# Shaping a minibinder against TerB

The starting design is a 69-residue minibinder that lays its third helix across the tellurite resistance protein TerB from Rhizobium sp. RU36D.

Target: MLAIVRDEAAILASVSRSDGIMKPVETSAMLDYLLWRIERHGIYPTDDEAENIRRYLERLRPGPDAIDRAVRNLGNLDHRTLARMFGACVAVMDADGVRRREERNLINSLAVELTGVSLF

Starting binder: NKMTNEEVKEEVKKMFKELKEKGLSPKEIYKTLKKYFSKKGTPDWIVYLYLIVAIAGDKINPEDFDIFD

All structures and binding effects here, however plausible, are predictions rather than measurements.

The binder's helix 3 runs from W45 to A56, covering the target's helix around A83 and its C-terminal tail at V117 and L119. On the flanks, binder Y30 hydrogen-bonds to target R80, and binder D66 forms a salt bridge with target R84.

Each step makes replacements in the parent, the best binder so far. They carry forward only if the variant becomes the new parent.

## The target's tail and R84

Binder K9 grazes target L119 and F120, and binder F65 grazes target G87. Does K9R+F65L improve recognition of the target?

Yes, predicted recognition improves, and this becomes the parent. R9 lies against F120 and hydrogen-bonds to its backbone, while L65 makes no lasting contact. Arginine's longer reach probably helps, though the replacements are not tested separately.

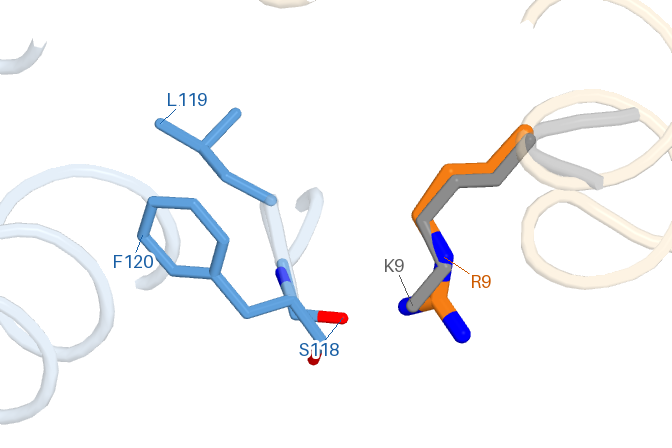
K9R beside target S118, L119 and F120, with the old side chain gray, the new one orange and target residues blue. Here and below, any dashes link polar atoms that lie close in one sampled model; the discussion ignores those that don't recur across predictions.

Binder Y50 rests on target V117 and L119 and hydrogen-bonds to the S118 backbone; binder E63 brushes target R84. How does Y50F+E63D change binding?

It boosts predicted binding, and both replacements carry forward. F50 keeps the nonpolar contacts without the hydrogen bond, and D63 forms a salt bridge with R84. The tail may need only the ring, and the shorter acid may place its charge better.

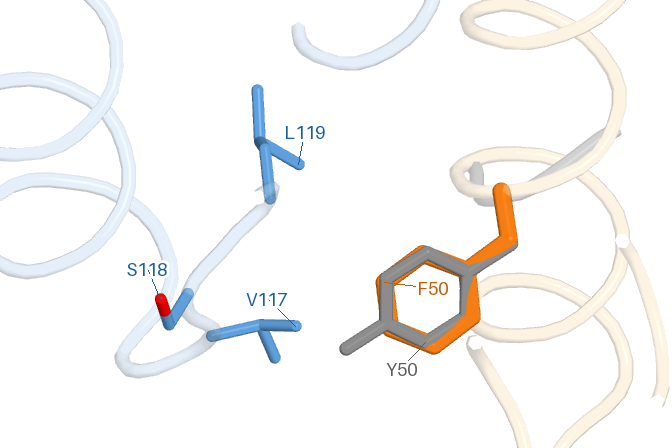
Y50F beside target V117, S118 and L119.

## Helix 3 and its neighbours

Binder L49 sits on target A83, V117 and L119, and binder K59 hydrogen-bonds to the target's D94 backbone. How does L49F+K59R affect the favourability of binding?

It goes down in the prediction. R59 keeps the bond and F49 adds target F86 and T115, but binder Y30 and D44 lose their links to target R80. The larger ring may shift the binder.

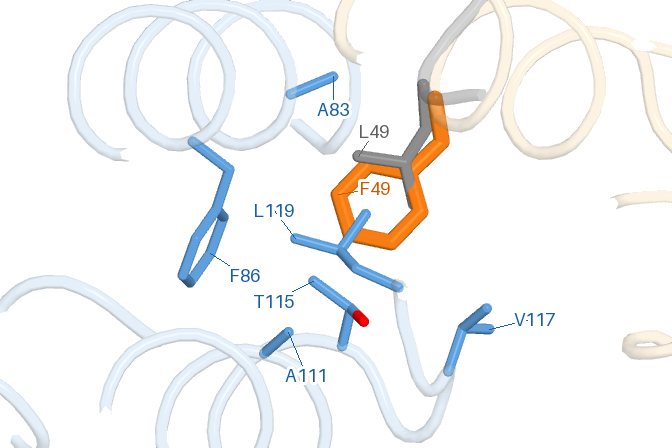
L49F among target A83, F86, T115, V117 and L119.

Binder W45 covers target H79, T115 and V117, and binder Y48 covers target R80, A83 and R84. Which binds more strongly, W45K+Y48F or the parent?

Neither; their predicted binding looks equivalent, so the parent stays. K45 touches only H79, and F48 lets go of R84. Binder L49 now reaches target T115 and F86, perhaps compensating for the missing tryptophan.

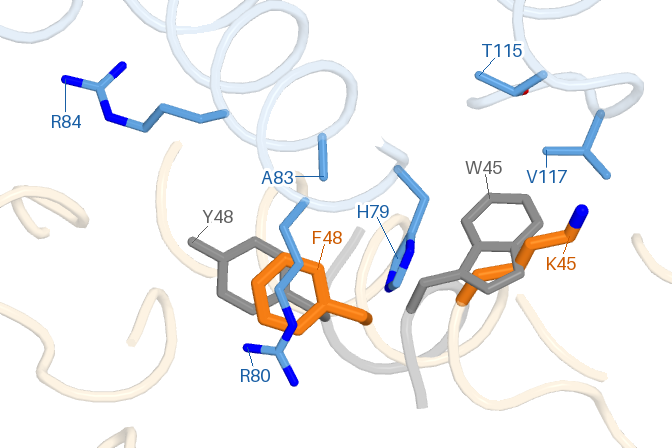
W45K+Y48F near target H79, R80, A83, R84, T115 and V117.

Binder P62, like Y48, leans on target R84. Would Y48L+P62D be a gain or a loss?

A predicted loss. L48 keeps target R80 and A83 but not R84, and binder D63 loses its salt bridge. D62 lands near target D32, where the like charges probably repel.

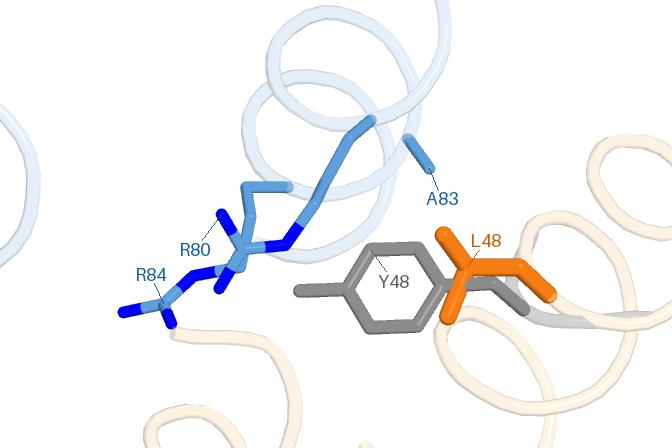
Y48L beside target R80, A83 and R84.

Binder Y30 and K59 hydrogen-bond to target R80 and D94 respectively, with L49 on the nonpolar patch at target A83. Does Y30H+L49F+K59Q improve recognition?

No, predicted recognition worsens sharply. F49 again spreads onto target F86 and T115, but H30 and Q59 make no lasting contact. Losing both polar links may compound a poor fit of the ring.

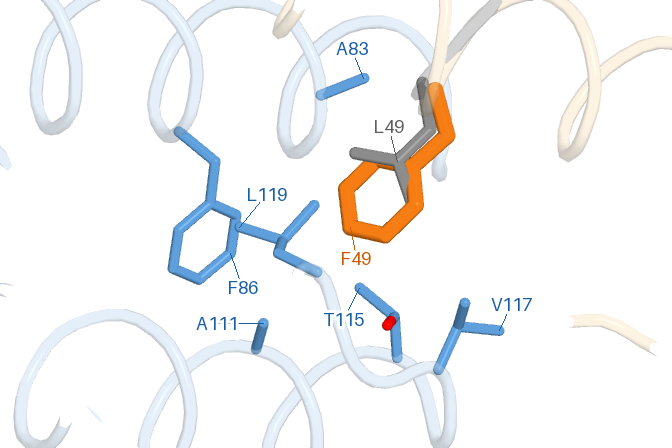
L49F among target A83, F86, T115, V117 and L119.

Binder L49 and F50 share target V117 and L119. What does L49F+F50Y do to binding?

It severely erodes predicted binding. F49 adds target F86, while Y50 trades its nonpolar contacts for a hydrogen bond to the target's S118 backbone. Every variant with F49 fares worse, suggesting that the ring is too bulky, although it never appears alone.

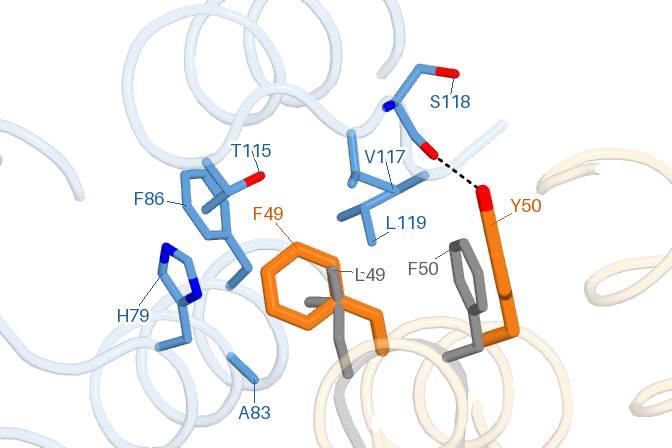
L49F+F50Y near target A83, F86, V117, S118 and L119.

Binder L49 touches target A83, V117 and L119, and binder D63 pairs with target R84. What happens to the favourability of binding with L49I+D63E?

It is predicted to fall. I49 loses V117, and E63 has no stable partner. Size and charge are nearly conserved, so branching and length probably matter.

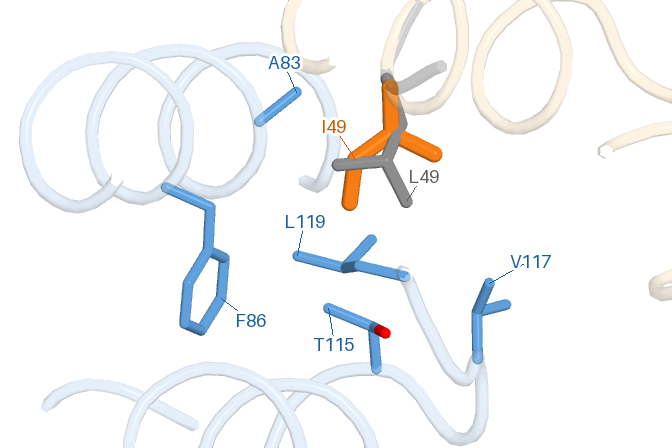
L49I among target A83, V117 and L119.

## Helix 1 and the tail

In the parent, binder R9 hydrogen-bonds to the target's S118 backbone and lies on L119 and F120; binder P62 meets target R84. How does R9M+P62A rank against it?

The parent is predicted to bind far more strongly. A62 makes a backbone hydrogen bond to R84, but M9 retains only L119. Methionine cannot supply arginine's hydrogen bond, a likely part of the cost.

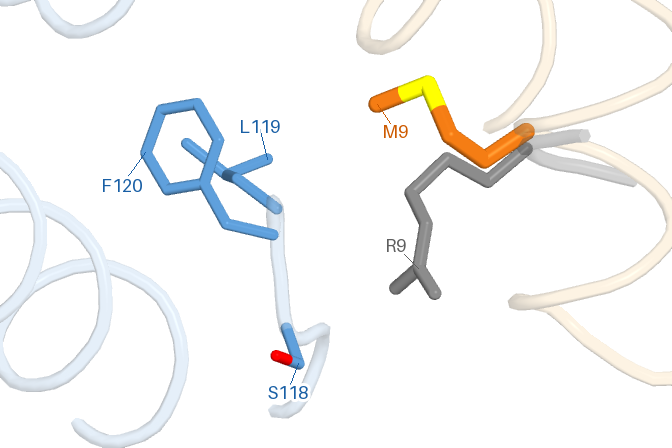
R9M beside target S118, L119 and F120.

Binder R9 holds the target's tail, while binder K27 has no lasting contact. Is R9K+K27N a gain or a loss?

A loss, by prediction. K9 only skims target S118, L119 and F120, and N27 stays uninvolved. Positive charge alone seems insufficient; arginine's broad, flat tip can both pack and donate hydrogen bonds.

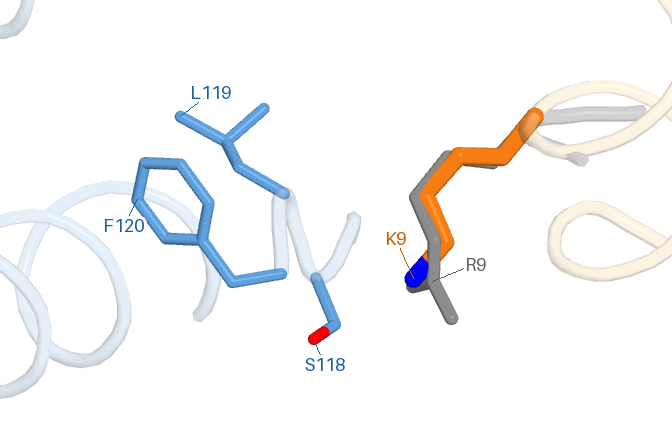
R9K beside target S118, L119 and F120.

Binder Y48 spans target R80, A83 and R84, and binder F50 covers target V117 and L119. Does Y48F+F50Y improve recognition?

No, modelled recognition worsens. F48 loses R84, Y50 bonds to the target's S118 backbone, and both Y50 and binder R9 leave L119. Since Y48F appears earlier in a neutral pair, the hydroxyl at 50 is the likelier cause.

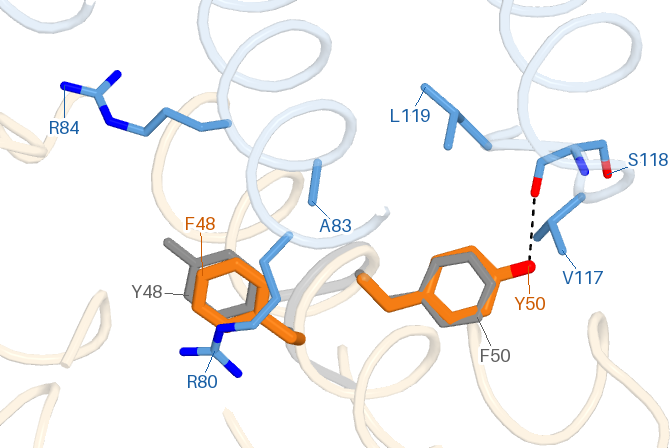
Y48F+F50Y near target R80, A83, R84, V117, S118 and L119.

## The ends of helix 3

Binder G57 lightly touches target V90, D94 and R99, while binder R9 grips the tail. How does R9I+G57W change binding?

It greatly erodes predicted binding. W57 lies against target V90, R99 and F120 and makes a backbone hydrogen bond to R99, but I9 keeps only L119. The new surface apparently cannot make up for arginine, and tryptophan may itself crowd the site.

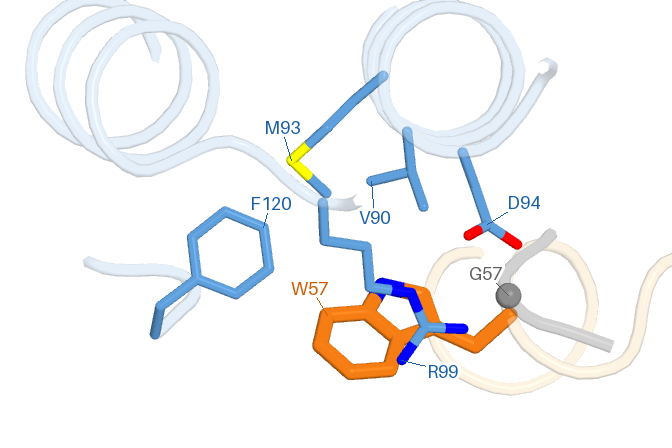
G57W near target V90, D94, R99 and F120.

Binder W45 and L49 both touch target V117, and binder G57 skims target R99. How does W45R+L49M+G57S affect the favourability of binding?

It is essentially unaffected in the prediction, and the parent stays. R45 touches target H79 and hydrogen-bonds to the T115 backbone, M49 swaps V117 for F86 and T115, and S57 hydrogen-bonds to R99. Flexible methionine may adapt to the patch, though gains and losses could be cancelling.

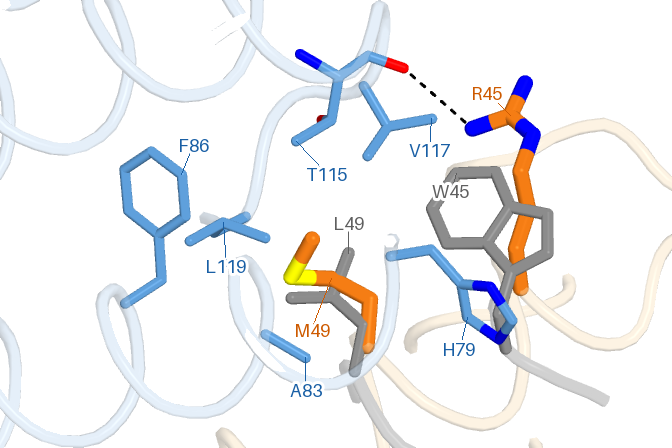
W45R+L49M near target H79, A83, F86, T115, V117 and L119.

Binder Y48 and L49 meet over target A83, also reaching target R84 and V117 respectively. Which binds more strongly, Y48Q+L49I or the parent?

The parent, by a wide predicted margin. Q48 touches only target R80, I49 again misses V117, and binder Y30 and D44 release R80. The centre of the interface probably needs more nonpolar cover.

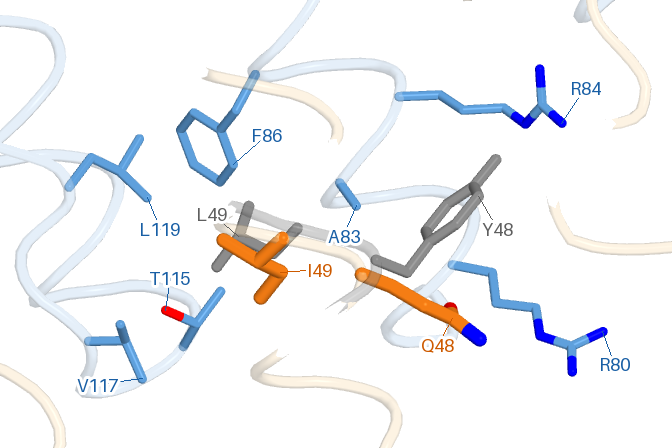
Y48Q+L49I near target R80, A83, R84, V117 and L119.

Binder N5 grazes target V117, binder W45 covers target H79, T115 and V117, and binder I67 has no stable contact. Would N5D+W45K+I67T be a gain or a loss?

A predicted gain, giving a new parent. D5 settles against V117, K45 keeps only H79, and T67 stays free. Binder Y48 gains H79, and L49 trades V117 for target F86. The contacts do not clearly explain the gain, and W45K appears earlier in a neutral pair.

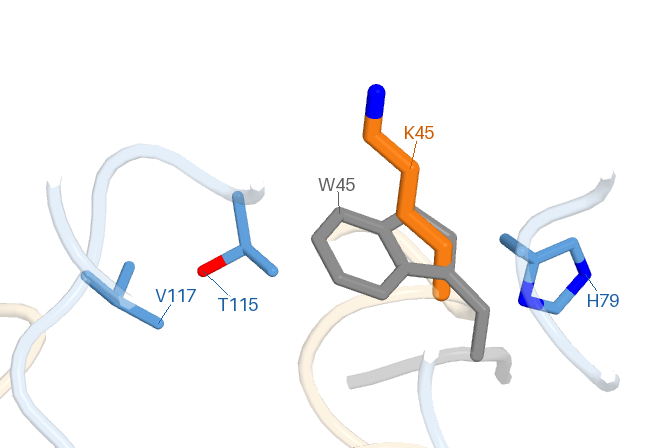
W45K beside target H79, T115 and V117.

## Around the target's R80 and R84

Binder I52 rests on target A83 and R84, while binder L33 has no lasting target contact. Does L33I+I52V improve recognition?

No, predicted recognition is much worse. V52 keeps both partners and I33 gains none, but binder Y48 loses target H79 and binder D66 loses a hydrogen bond to target W36. The binder's own packing may be disturbed, which these contacts cannot establish.

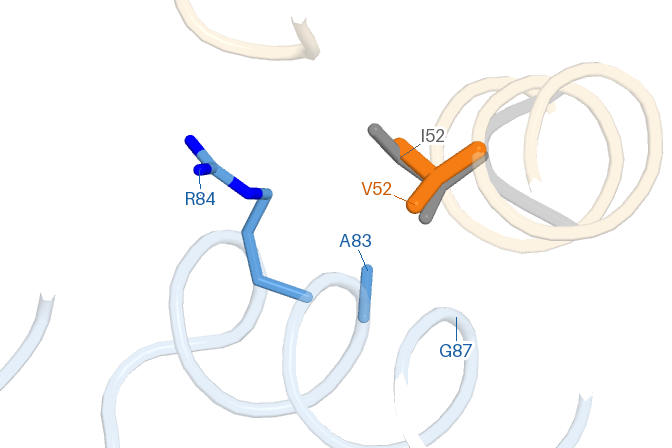
I52V beside target A83, R84 and G87.

Binder I52 and D63 both engage target R84, by packing and by charge respectively. What does I52V+D63L do to binding?

It erodes predicted binding. V52 keeps only target A83, and L63 lies against target Y33, W36 and R84. Nonpolar contact seems a poor substitute for the salt bridge, though the smaller valine may also contribute.

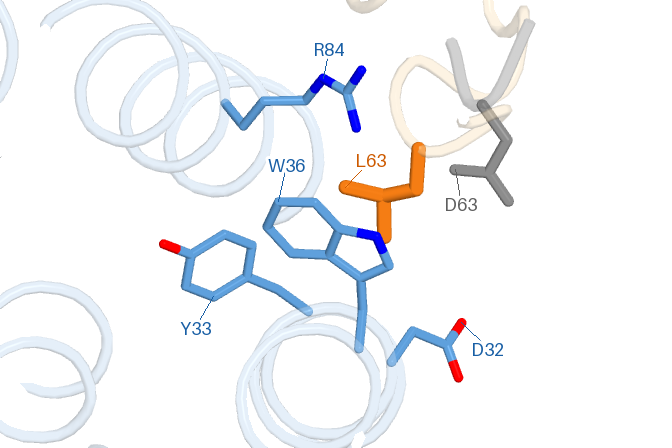
D63L near target Y33, W36 and R84.

Binder Y30 now only brushes target R80, while binder I46 and P62 rest on target V117 and R84 respectively. How does Y30E+I46K+P62L affect the favourability of binding?

It drops steeply in the prediction. E30 forms a salt bridge with R80, but K46 and L62 hardly reach their partners, and binder D5 leaves V117. Lost packing plausibly outweighs the new charge pair.

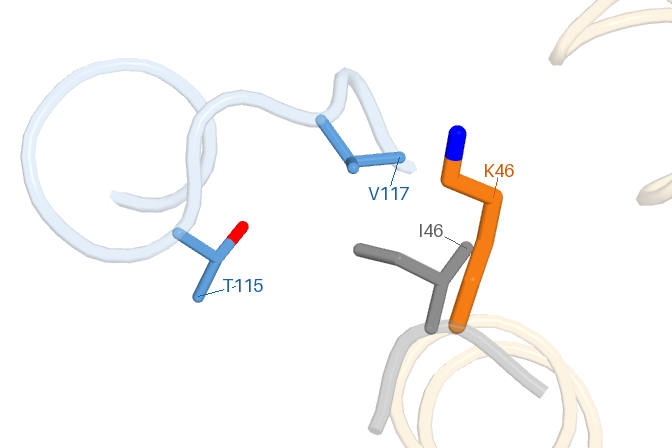
I46K beside target T115 and V117.

Binder K13 has no steady partner, binder G57 skims target V90, D94 and R99, and binder D63 pairs with target R84. How does K13Q+G57A+D63L rank against the parent?

The parent is predicted to bind more strongly. Q13 and A57 change little at the interface, while L63 touches target Y33 and W36 and loses R84. The missing salt bridge is the likeliest reason.

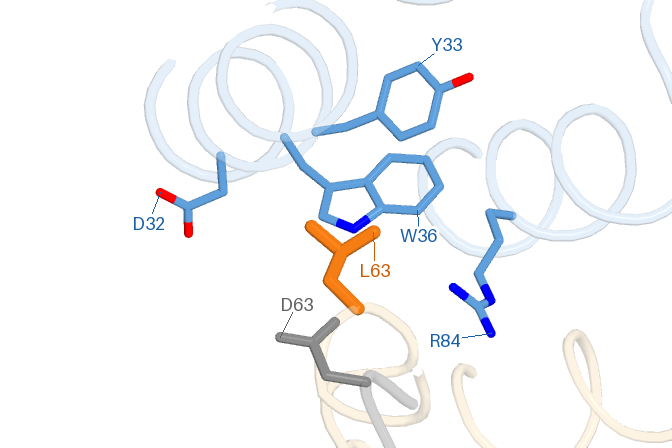
D63L near target Y33, W36 and R84.

## What TerB wants from a binder

The best design carries N5D+K9R+W45K+Y50F+E63D+F65L+I67T. It is predicted to bind far better than the start, with a confidently modelled interface.

Final binder: NKMTDEEVREEVKKMFKELKEKGLSPKEIYKTLKKYFSKKGTPDKIVYLFLIVAIAGDKINPDDLDTFD

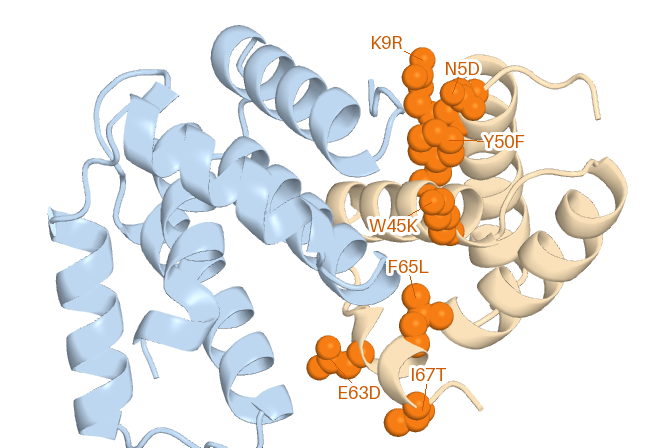
The final complex, with the target pale blue, the binder pale orange and side chains that differ from the start as orange spheres.

Although replacements always come in groups, the predictions favor a nonpolar helix 3 over target A83, F86, V117 and L119: an aromatic ring at binder position 48, leucine or perhaps methionine at 49, phenylalanine at 50, and isoleucine at 46 and 52. Binder V53 and A56 extend this face to target L119, G87 and V90, while position 45 accepts a long, basic side chain.

At the edges, they favor binder R9 on the target's tail, K59 at the D94 backbone, and P62, D63 and D66 around R84. They argue against phenylalanine or isoleucine at binder position 49, tyrosine at 50, valine at 52, an acid near target D32, and giving up R9 or D63 for extra nonpolar contact.